# A minibinder interface with the repressor AllR

Target, the HTH-type transcriptional repressor AllR from Gammaproteobacteria: MSSGYGNQALYKAIAVIDAIADGQSQLQQISDQLGYPKSTVHRIVHGLIEARYVRDVKGIGLVLGTKMIQLGNKAQQNMPLKDIARPYLQQLAEETRDTVHLGIKDEDDVFYLDKIPGYRPIEFRSRVGDNLPLASTGIGKALMIDMPKTEWRRLIAKQDHLDAPAILARMDVYSSKDYSFDLEDNEEQVRCVAVPIRNKYGNIIAAISVTSIHAFMSDERMVELIEVIRAYSQRISEQLN

Starting minibinder, 68 residues: MSELLRKFDRIVAILSKYPDFDREIAEIIRRFIESGEEDGVSSLLRIFLFAVPPPVRKEARKILRSSS

Co-folded model of the target and the binder:
């Protein structure tokens, strides 16, 4: 059975929403991009504005409306990052025997959403709800991966105690390989391997890390942990999409 | 070609025969050295050698410290 016209109407509305989200703010631009008649785009946009999915803002044009914010908030309530990630963070901590963190970007800081203590006789001062500078943490450097180099310089420079040339140079590798290390950059003996969590669009939305002291976190082990952590990051990402 | 770049190329020649050799990181380091920026090179070399077996890592460090 072909449901092409019913599906076609739905797909056309979705395509119009996506075009507006991508920055196409004028009816003619949307019509040209999608190959739909301008009258068709106008009718679809009219319905989307009436439903508050789209707004027409003077001087800017068409943008996503407040309904999108509302739906986004509700979707997150049903699949919250912390609750979805926690079983995987627990498995990662059990597998590695080390402390695991989950963090998100909050301006120039990491905001810690979750912490699973490791099994070693070590306690780290980090706490859920704490903010720490992005550049001072392994998890923060993972959150910085997609930023331009000028932002890496700005964020690293804000922390006078860091070896800025050393950290900045390593950011090129982190960006290429999609992981980060903390090599006692902020605190003596503290080492961290972190991997970003990406959504289906490829955007970094969070990061997870394994943290220990040098005695348990050898150079070789840090490399081995990259793929271990990446597997958990990918499983979390799959649950979020 | 700089002395550091010649040393790095010797290290790559040794390392490229090992299964854990990361060619992509080696290219990043090579370009960093070629640009003439020497700040941070030691930090890059440090993480490059993390995956290298200890005897090979010792040989690489010996090359870096050599006087030629």

The site is mostly helical. Target Ala169 and Val173 form a nonpolar patch facing binder Ile25, Ile28, Phe32, Leu44 and Ile47, while target Phe181, Leu183 and Val223 meet binder Phe50. Target Lys177 pairs with binder Asp22 and Glu24, and target Glu220 with binder Arg57. Throughout, residues numbered up to 68 are the binder's, and higher numbers are the target's.

Every structure and every verdict on binding here is computed rather than measured. Each step applies one or more swaps to the best design so far and is compared with it.

## Helix 3 and its surroundings

Should Ile25Ser, Arg46Leu and Arg57Lys be made together, recognition of the target is predicted to deteriorate sharply. Beforehand, Ile25 rests against target Val173 and Lys177, Arg46 lies along Leu183, and Arg57 pairs with Glu220. The variant cannot be placed reliably. Removing the positive charge near target Arg191 might seem helpful, but any benefit is apparently outweighed, and no single swap can be blamed.

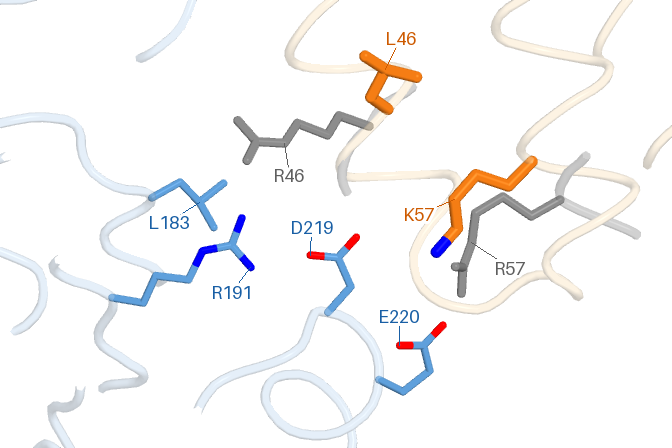
Arg57Lys and Arg46Leu, with old side chains in gray, new ones in orange, and target Leu183, Arg191, Asp219 and Glu220 in blue. Dashes in these pictures mark polar contacts in a single prediction; the text goes by what most predictions agree on, which may be fewer bonds.

It seems from the prediction that the variant with Leu44Phe, Arg46Leu and Arg57His binds far less strongly than the best design so far. Its position on the target is uncertain. A ring may be too bulky where Leu44 meets target Ala169, and a mostly neutral histidine is unlikely to keep the salt bridge to Glu220, though these effects cannot be separated.

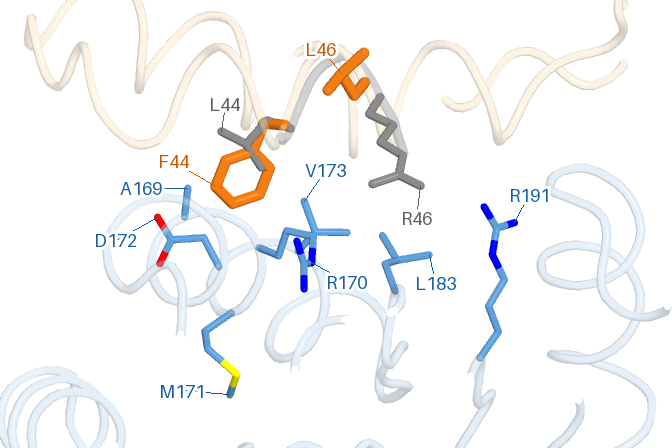
Leu44Phe and Arg46Leu overlaid on the earlier pose, near target Ala169, Val173, Leu183 and Arg191.

Now, when it comes to Ile47Pro, predicted binding gets much worse. Ile47 sits in helix 3 against target Arg170, Val173 and Phe181, and with proline no dependable complex emerges. Proline offers less side chain and lacks the backbone hydrogen that a helix uses for bonding, so it probably disturbs both the contact and the helix.

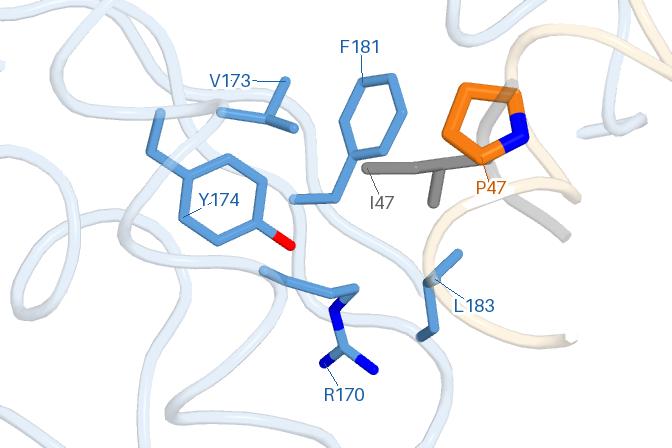
Ile47Pro overlaid on the earlier pose, near target Arg170, Val173 and Phe181.

The Ser67Arg variant binds the target about equally, going by the prediction. Position 67 lies in the binder's terminal loop, where neither side chain makes lasting contact with AllR, so the added charge seems to have no partner. The swap is not kept.

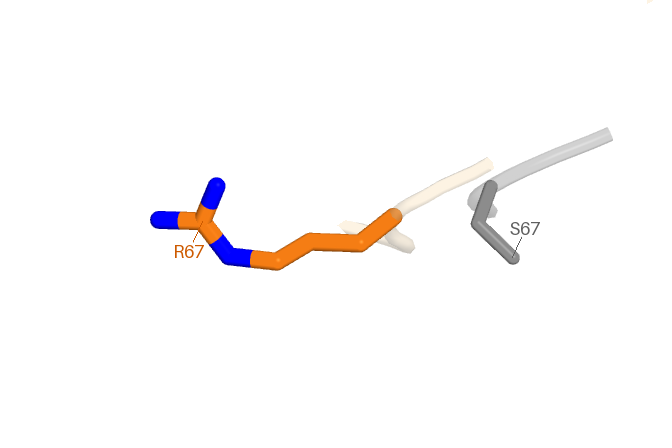
Ser67Arg, with no target residue close enough to be drawn.

Should Ile47Leu be made, recognition is expected to deteriorate. Leucine touches the same target residues as isoleucine, Arg170, Val173 and Phe181, and binder Glu24 even gains contact with Lys177. The contacts therefore do not explain the loss, although moving the side chain's branch point may subtly spoil the fit.

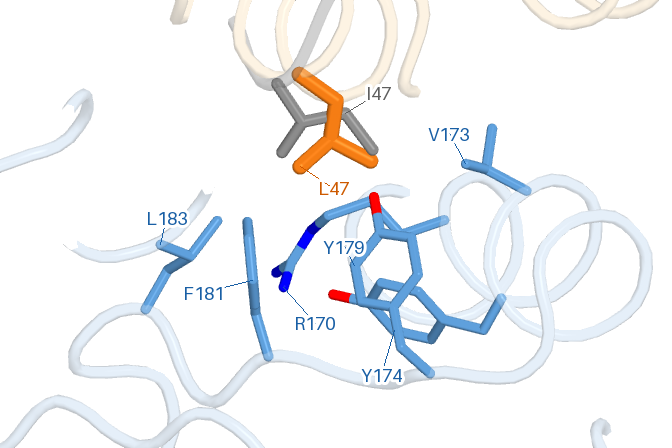
Ile47Leu beside target Arg170, Val173, Tyr174 and Phe181.

## Around target Ala166 and Ala169

The variant with Asp39Trp, Ser43Tyr and Arg57His seems, as modelled, to bind far less strongly than the best design so far. Originally Asp39 touches target Pro165, while Ser43 hydrogen-bonds to Arg170 and the backbone of Ala166. The variant has no trustworthy placement. Two large rings could block this close approach of helix 3, and Arg57's salt bridge to Glu220 is also at risk.

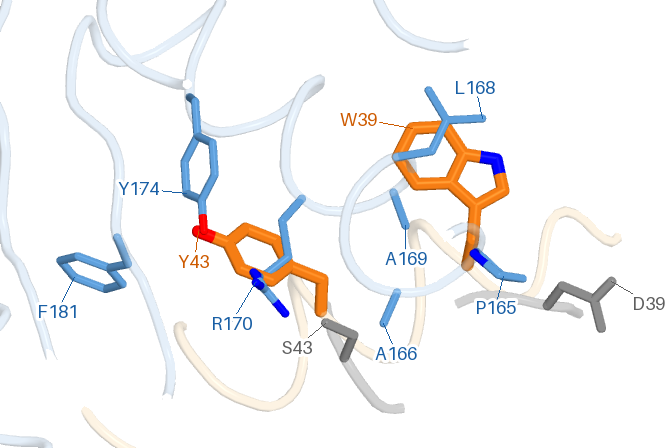
Ser43Tyr and Asp39Trp overlaid on the earlier pose, near target Pro165, Ala166 and Arg170.

When it comes to Ile28Phe, Phe32Ser and Leu44Ala, computed binding gets much worse. Ile28 normally covers target Asp172 and Val173, and Phe32 and Leu44 both cover Ala169. The new arrangement is unresolved, but enlarging one side chain while shrinking two others plausibly leaves an uneven face that no longer matches the target helix.

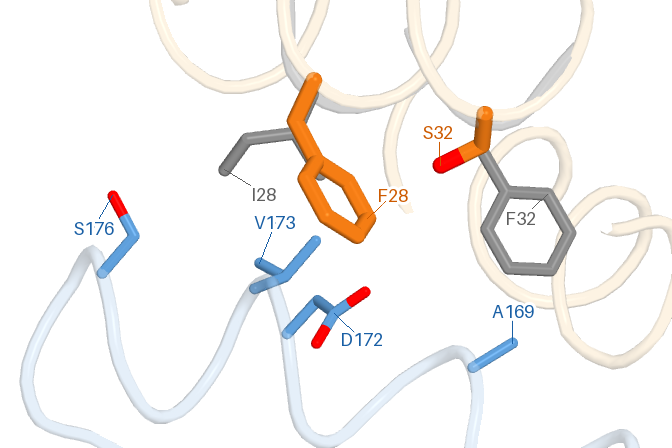
Ile28Phe and Phe32Ser overlaid on the earlier pose, near target Ala169, Asp172 and Val173.

The Phe32Tyr variant binds the target far better, according to the prediction. The ring on helix 2 stays against target Ala169, and the residue now also touches Asp172 and hydrogen-bonds to both Lys149 and Asp172. The added hydroxyl appears to engage the patch's charged border without giving up nonpolar contact. Although binder Ile25 loses touch with Lys177, this becomes the best design so far, and Tyr32 is carried forward.

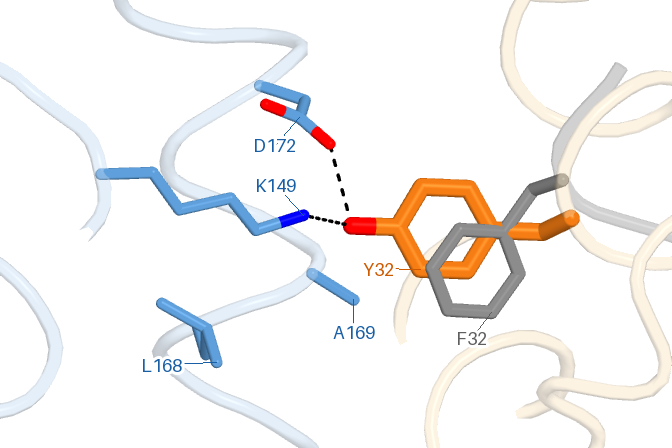
Phe32Tyr beside target Lys149, Leu168, Ala169 and Asp172.

## The Phe181 patch and the neighboring target helix

Should Asp39Ser, Leu44Met and Phe50Gln be made, predicted recognition deteriorates greatly. Gln50 reaches target Asp219, Glu220 and Val223 but gives up Phe181 and Leu183. Ser39 only grazes Pro165 and Ala166, and Met44 keeps Ala169 while trading Arg170 for Val173. Binder Ser43 also lets go of Ala166, and Ile47 of Arg170. Helix 3 seems to loosen at several points, despite a new salt bridge from Arg46 to Asp219.

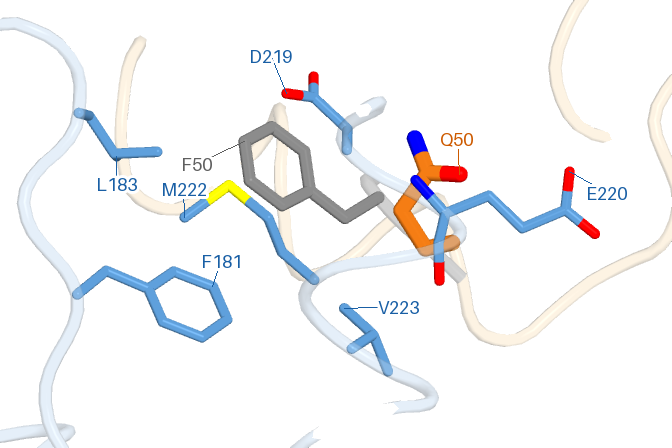
Phe50Gln beside target Phe181, Leu183, Asp219 and Val223.

It seems that the Phe50Val variant, as computed, binds less strongly than the best design so far. Like glutamine, valine contacts target Asp219, Glu220 and Val223 and misses Phe181 and Leu183. Binder Ile47 loses Val173 and Ala51 loses Val223, and gains such as an Arg46 salt bridge to Asp219 do not compensate. Position 50 apparently needs reach as well as nonpolar character.

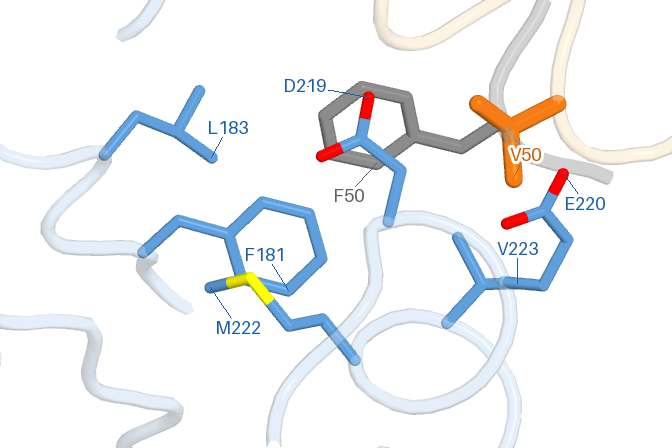
Phe50Val beside target Phe181, Leu183, Glu220 and Val223.

Now, when it comes to Leu44Tyr, modelled binding gets much worse. In the best design so far, Leu44 fits against target Ala169 and Arg170, whereas the tyrosine variant finds no convincing position. There is probably too little room here for a rigid aromatic ring.

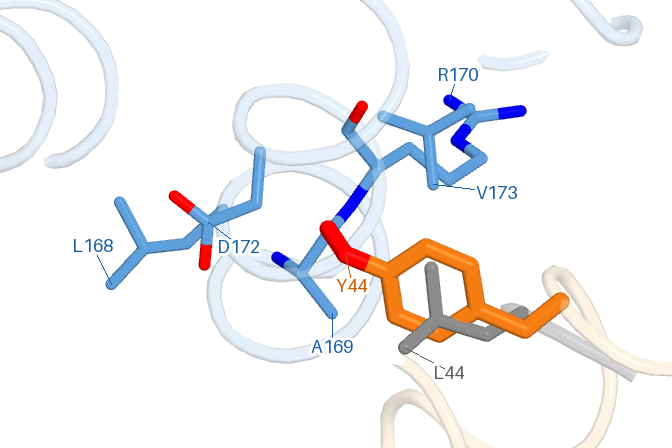
Leu44Tyr beside target Ala169, Arg170 and Val173.

The variant with Glu24Leu, Ile28Asp and Ile47Glu binds far worse, the prediction suggests. It removes the acid that pairs with target Lys177 and puts carboxylates in place of two isoleucines that cover Val173. No reliable complex is available to inspect, but burying charge is generally costly, and Asp28 could also repel target Asp172.

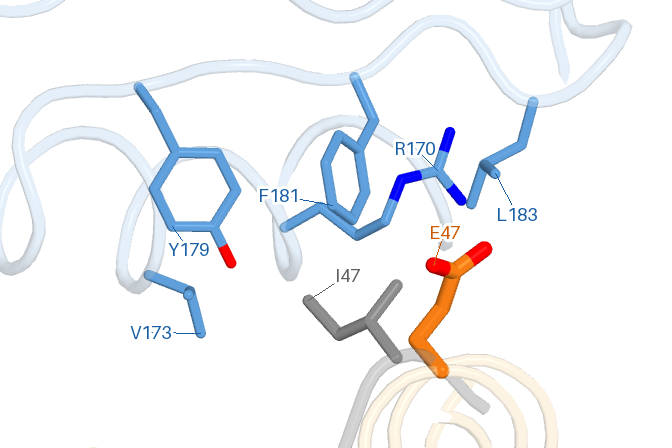
Ile47Glu overlaid on the earlier pose, near target Arg170, Val173 and Phe181.

Should Phe50Met, Ala51Pro and Val52His be made, recognition is predicted to improve. Met50 keeps target Phe181, Leu183, Asp219 and Val223 and adds Met222. Pro51, in a loop, touches Val223 as alanine does, and position 52 has no lasting contact either way. Binder Arg46 gains a salt bridge to Asp219, Ile25 regains Lys177, and Ile47 exchanges Val173 for Tyr174. Flexible methionine may follow the surface better and proline may steady the loop, but neither effect is isolated. All three swaps are carried forward.

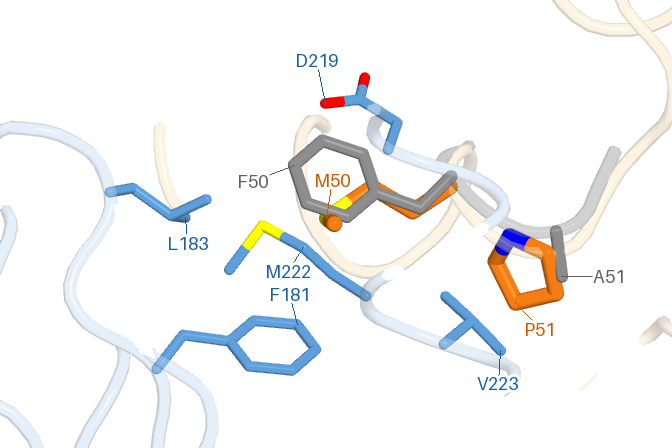
Phe50Met and Ala51Pro beside target Phe181, Leu183, Met222 and Val223.

The Leu44Trp variant seems, in the model, to bind far less strongly than the best design so far. Tryptophan still touches target Ala169, but binder Tyr32 loses its hydrogen bonds to Lys149 and Asp172, and Ile47 shifts from Tyr174 back to Val173. Bulk at one position thus appears to disrupt a neighbor's interactions.

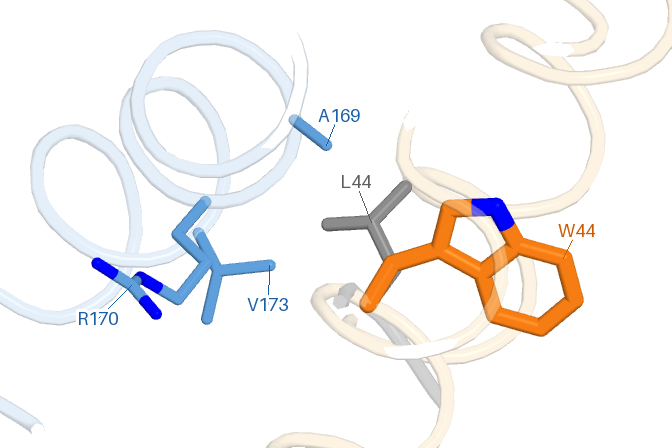
Leu44Trp beside target Ala169, Arg170 and Val173.

When it comes to Ile25Asp, Leu44His and Ile47Val, expected binding gets much worse. Asp25 leaves target Lys177 and only brushes Val173, His44 moves from Ala169 to Val173, and Val47 keeps Arg170 while trading Tyr174 for Val173. Binder Glu24 also loses its salt bridge to Lys177, and Ile28 its contact with Asp172. Together the swaps seem to ease helix 2 away from the target.

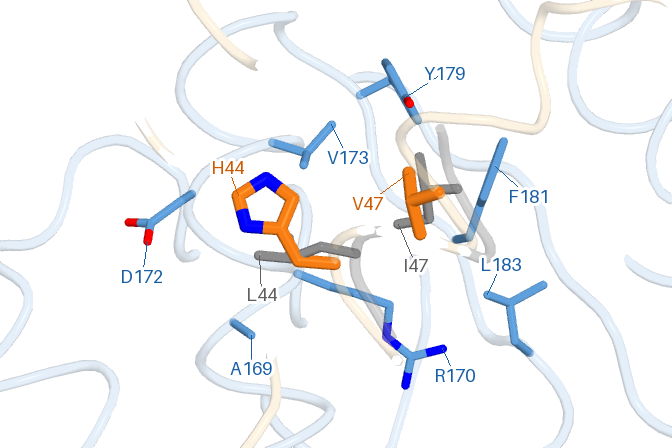
Ile47Val and Leu44His beside target Ala169, Arg170, Val173 and Phe181.

## Helix 1 and the contact face

The Phe8Leu variant binds the target about equally, by the computed estimate. Neither residue at this helix 1 position makes steady contact with AllR, and one nonpolar side chain presumably stands in for the other. Phe8 is retained.

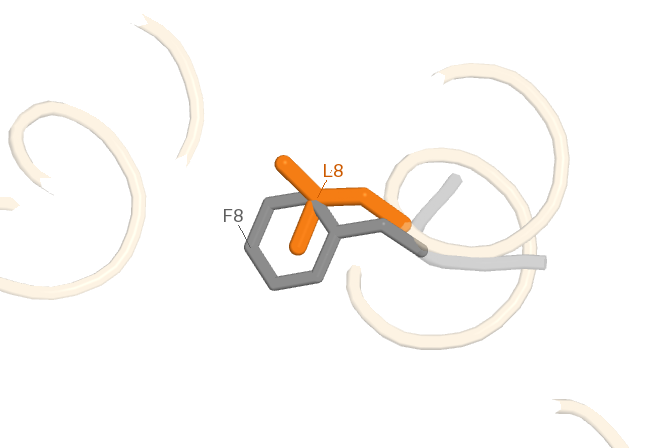
Phe8Leu, with no target residue near enough to appear.

Should Tyr32Arg, Ser43Glu and Met50Arg be made, recognition is predicted to deteriorate severely. The swaps replace the tyrosine bonded to target Lys149 and Asp172, the serine tucked against Ala166 and Arg170, and the methionine covering Phe181 and Leu183. The variant's placement is uncertain. Long charged side chains likely suit these close-fitting spots poorly, even with opposite charges nearby, though each swap's share is unknown.

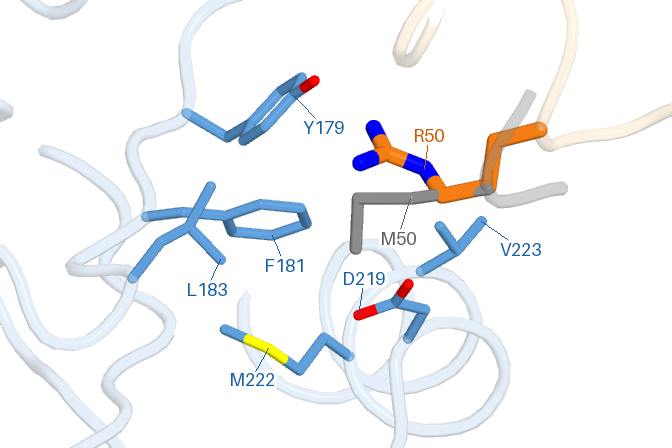
Met50Arg beside target Phe181, Leu183, Asp219 and Met222.

## The whole interface

The best design overall carries Phe32Tyr, Phe50Met, Ala51Pro and Val52His. It is predicted to bind far better than the starting design, and its interface is modelled with confidence.

Final sequence: MSELLRKFDRIVAILSKYPDFDREIAEIIRRYIESGEEDGVSSLLRIFLMPHPPPVRKEARKILRSSS

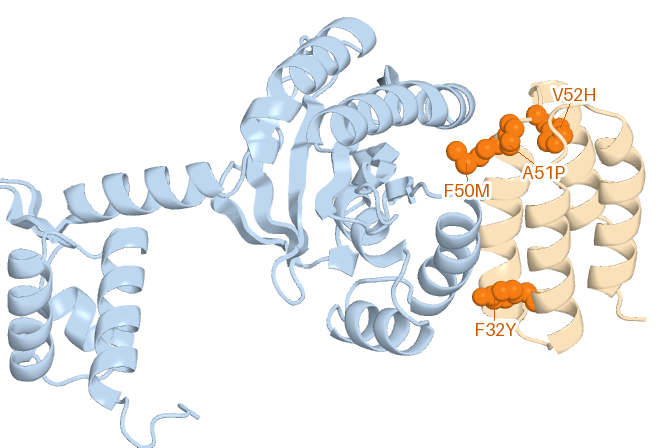
The final complex, with the target in pale blue, the binder in pale orange, and side chains that differ from the start as orange spheres.

The predictions favor an aliphatic center, with binder Ile25, Ile28, Leu44 and Ile47 against the target helix that carries Ala169 and Val173. Isoleucine is preferred even to leucine at 47. At the border they favor tyrosine at 32, whose ring covers target Ala169 while its hydroxyl reaches Lys149 and Asp172. Position 50 does best with a nonpolar side chain long enough to meet target Phe181 and Leu183, either phenylalanine or, in the company of Pro51 and His52, methionine.

The favored design also keeps a small hydrogen-bonding serine at 43, acids at 22 and 24 for target Lys177, and arginines at 46 and 57 for Asp219 and Glu220, although none of these is tested alone. The predictions argue against large aromatic rings at 44, proline at 47 and a short side chain at 50. Combined swaps suggest avoiding new charges on the nonpolar face as well, while the swaps at 8 and 67, away from the interface, make little predicted difference.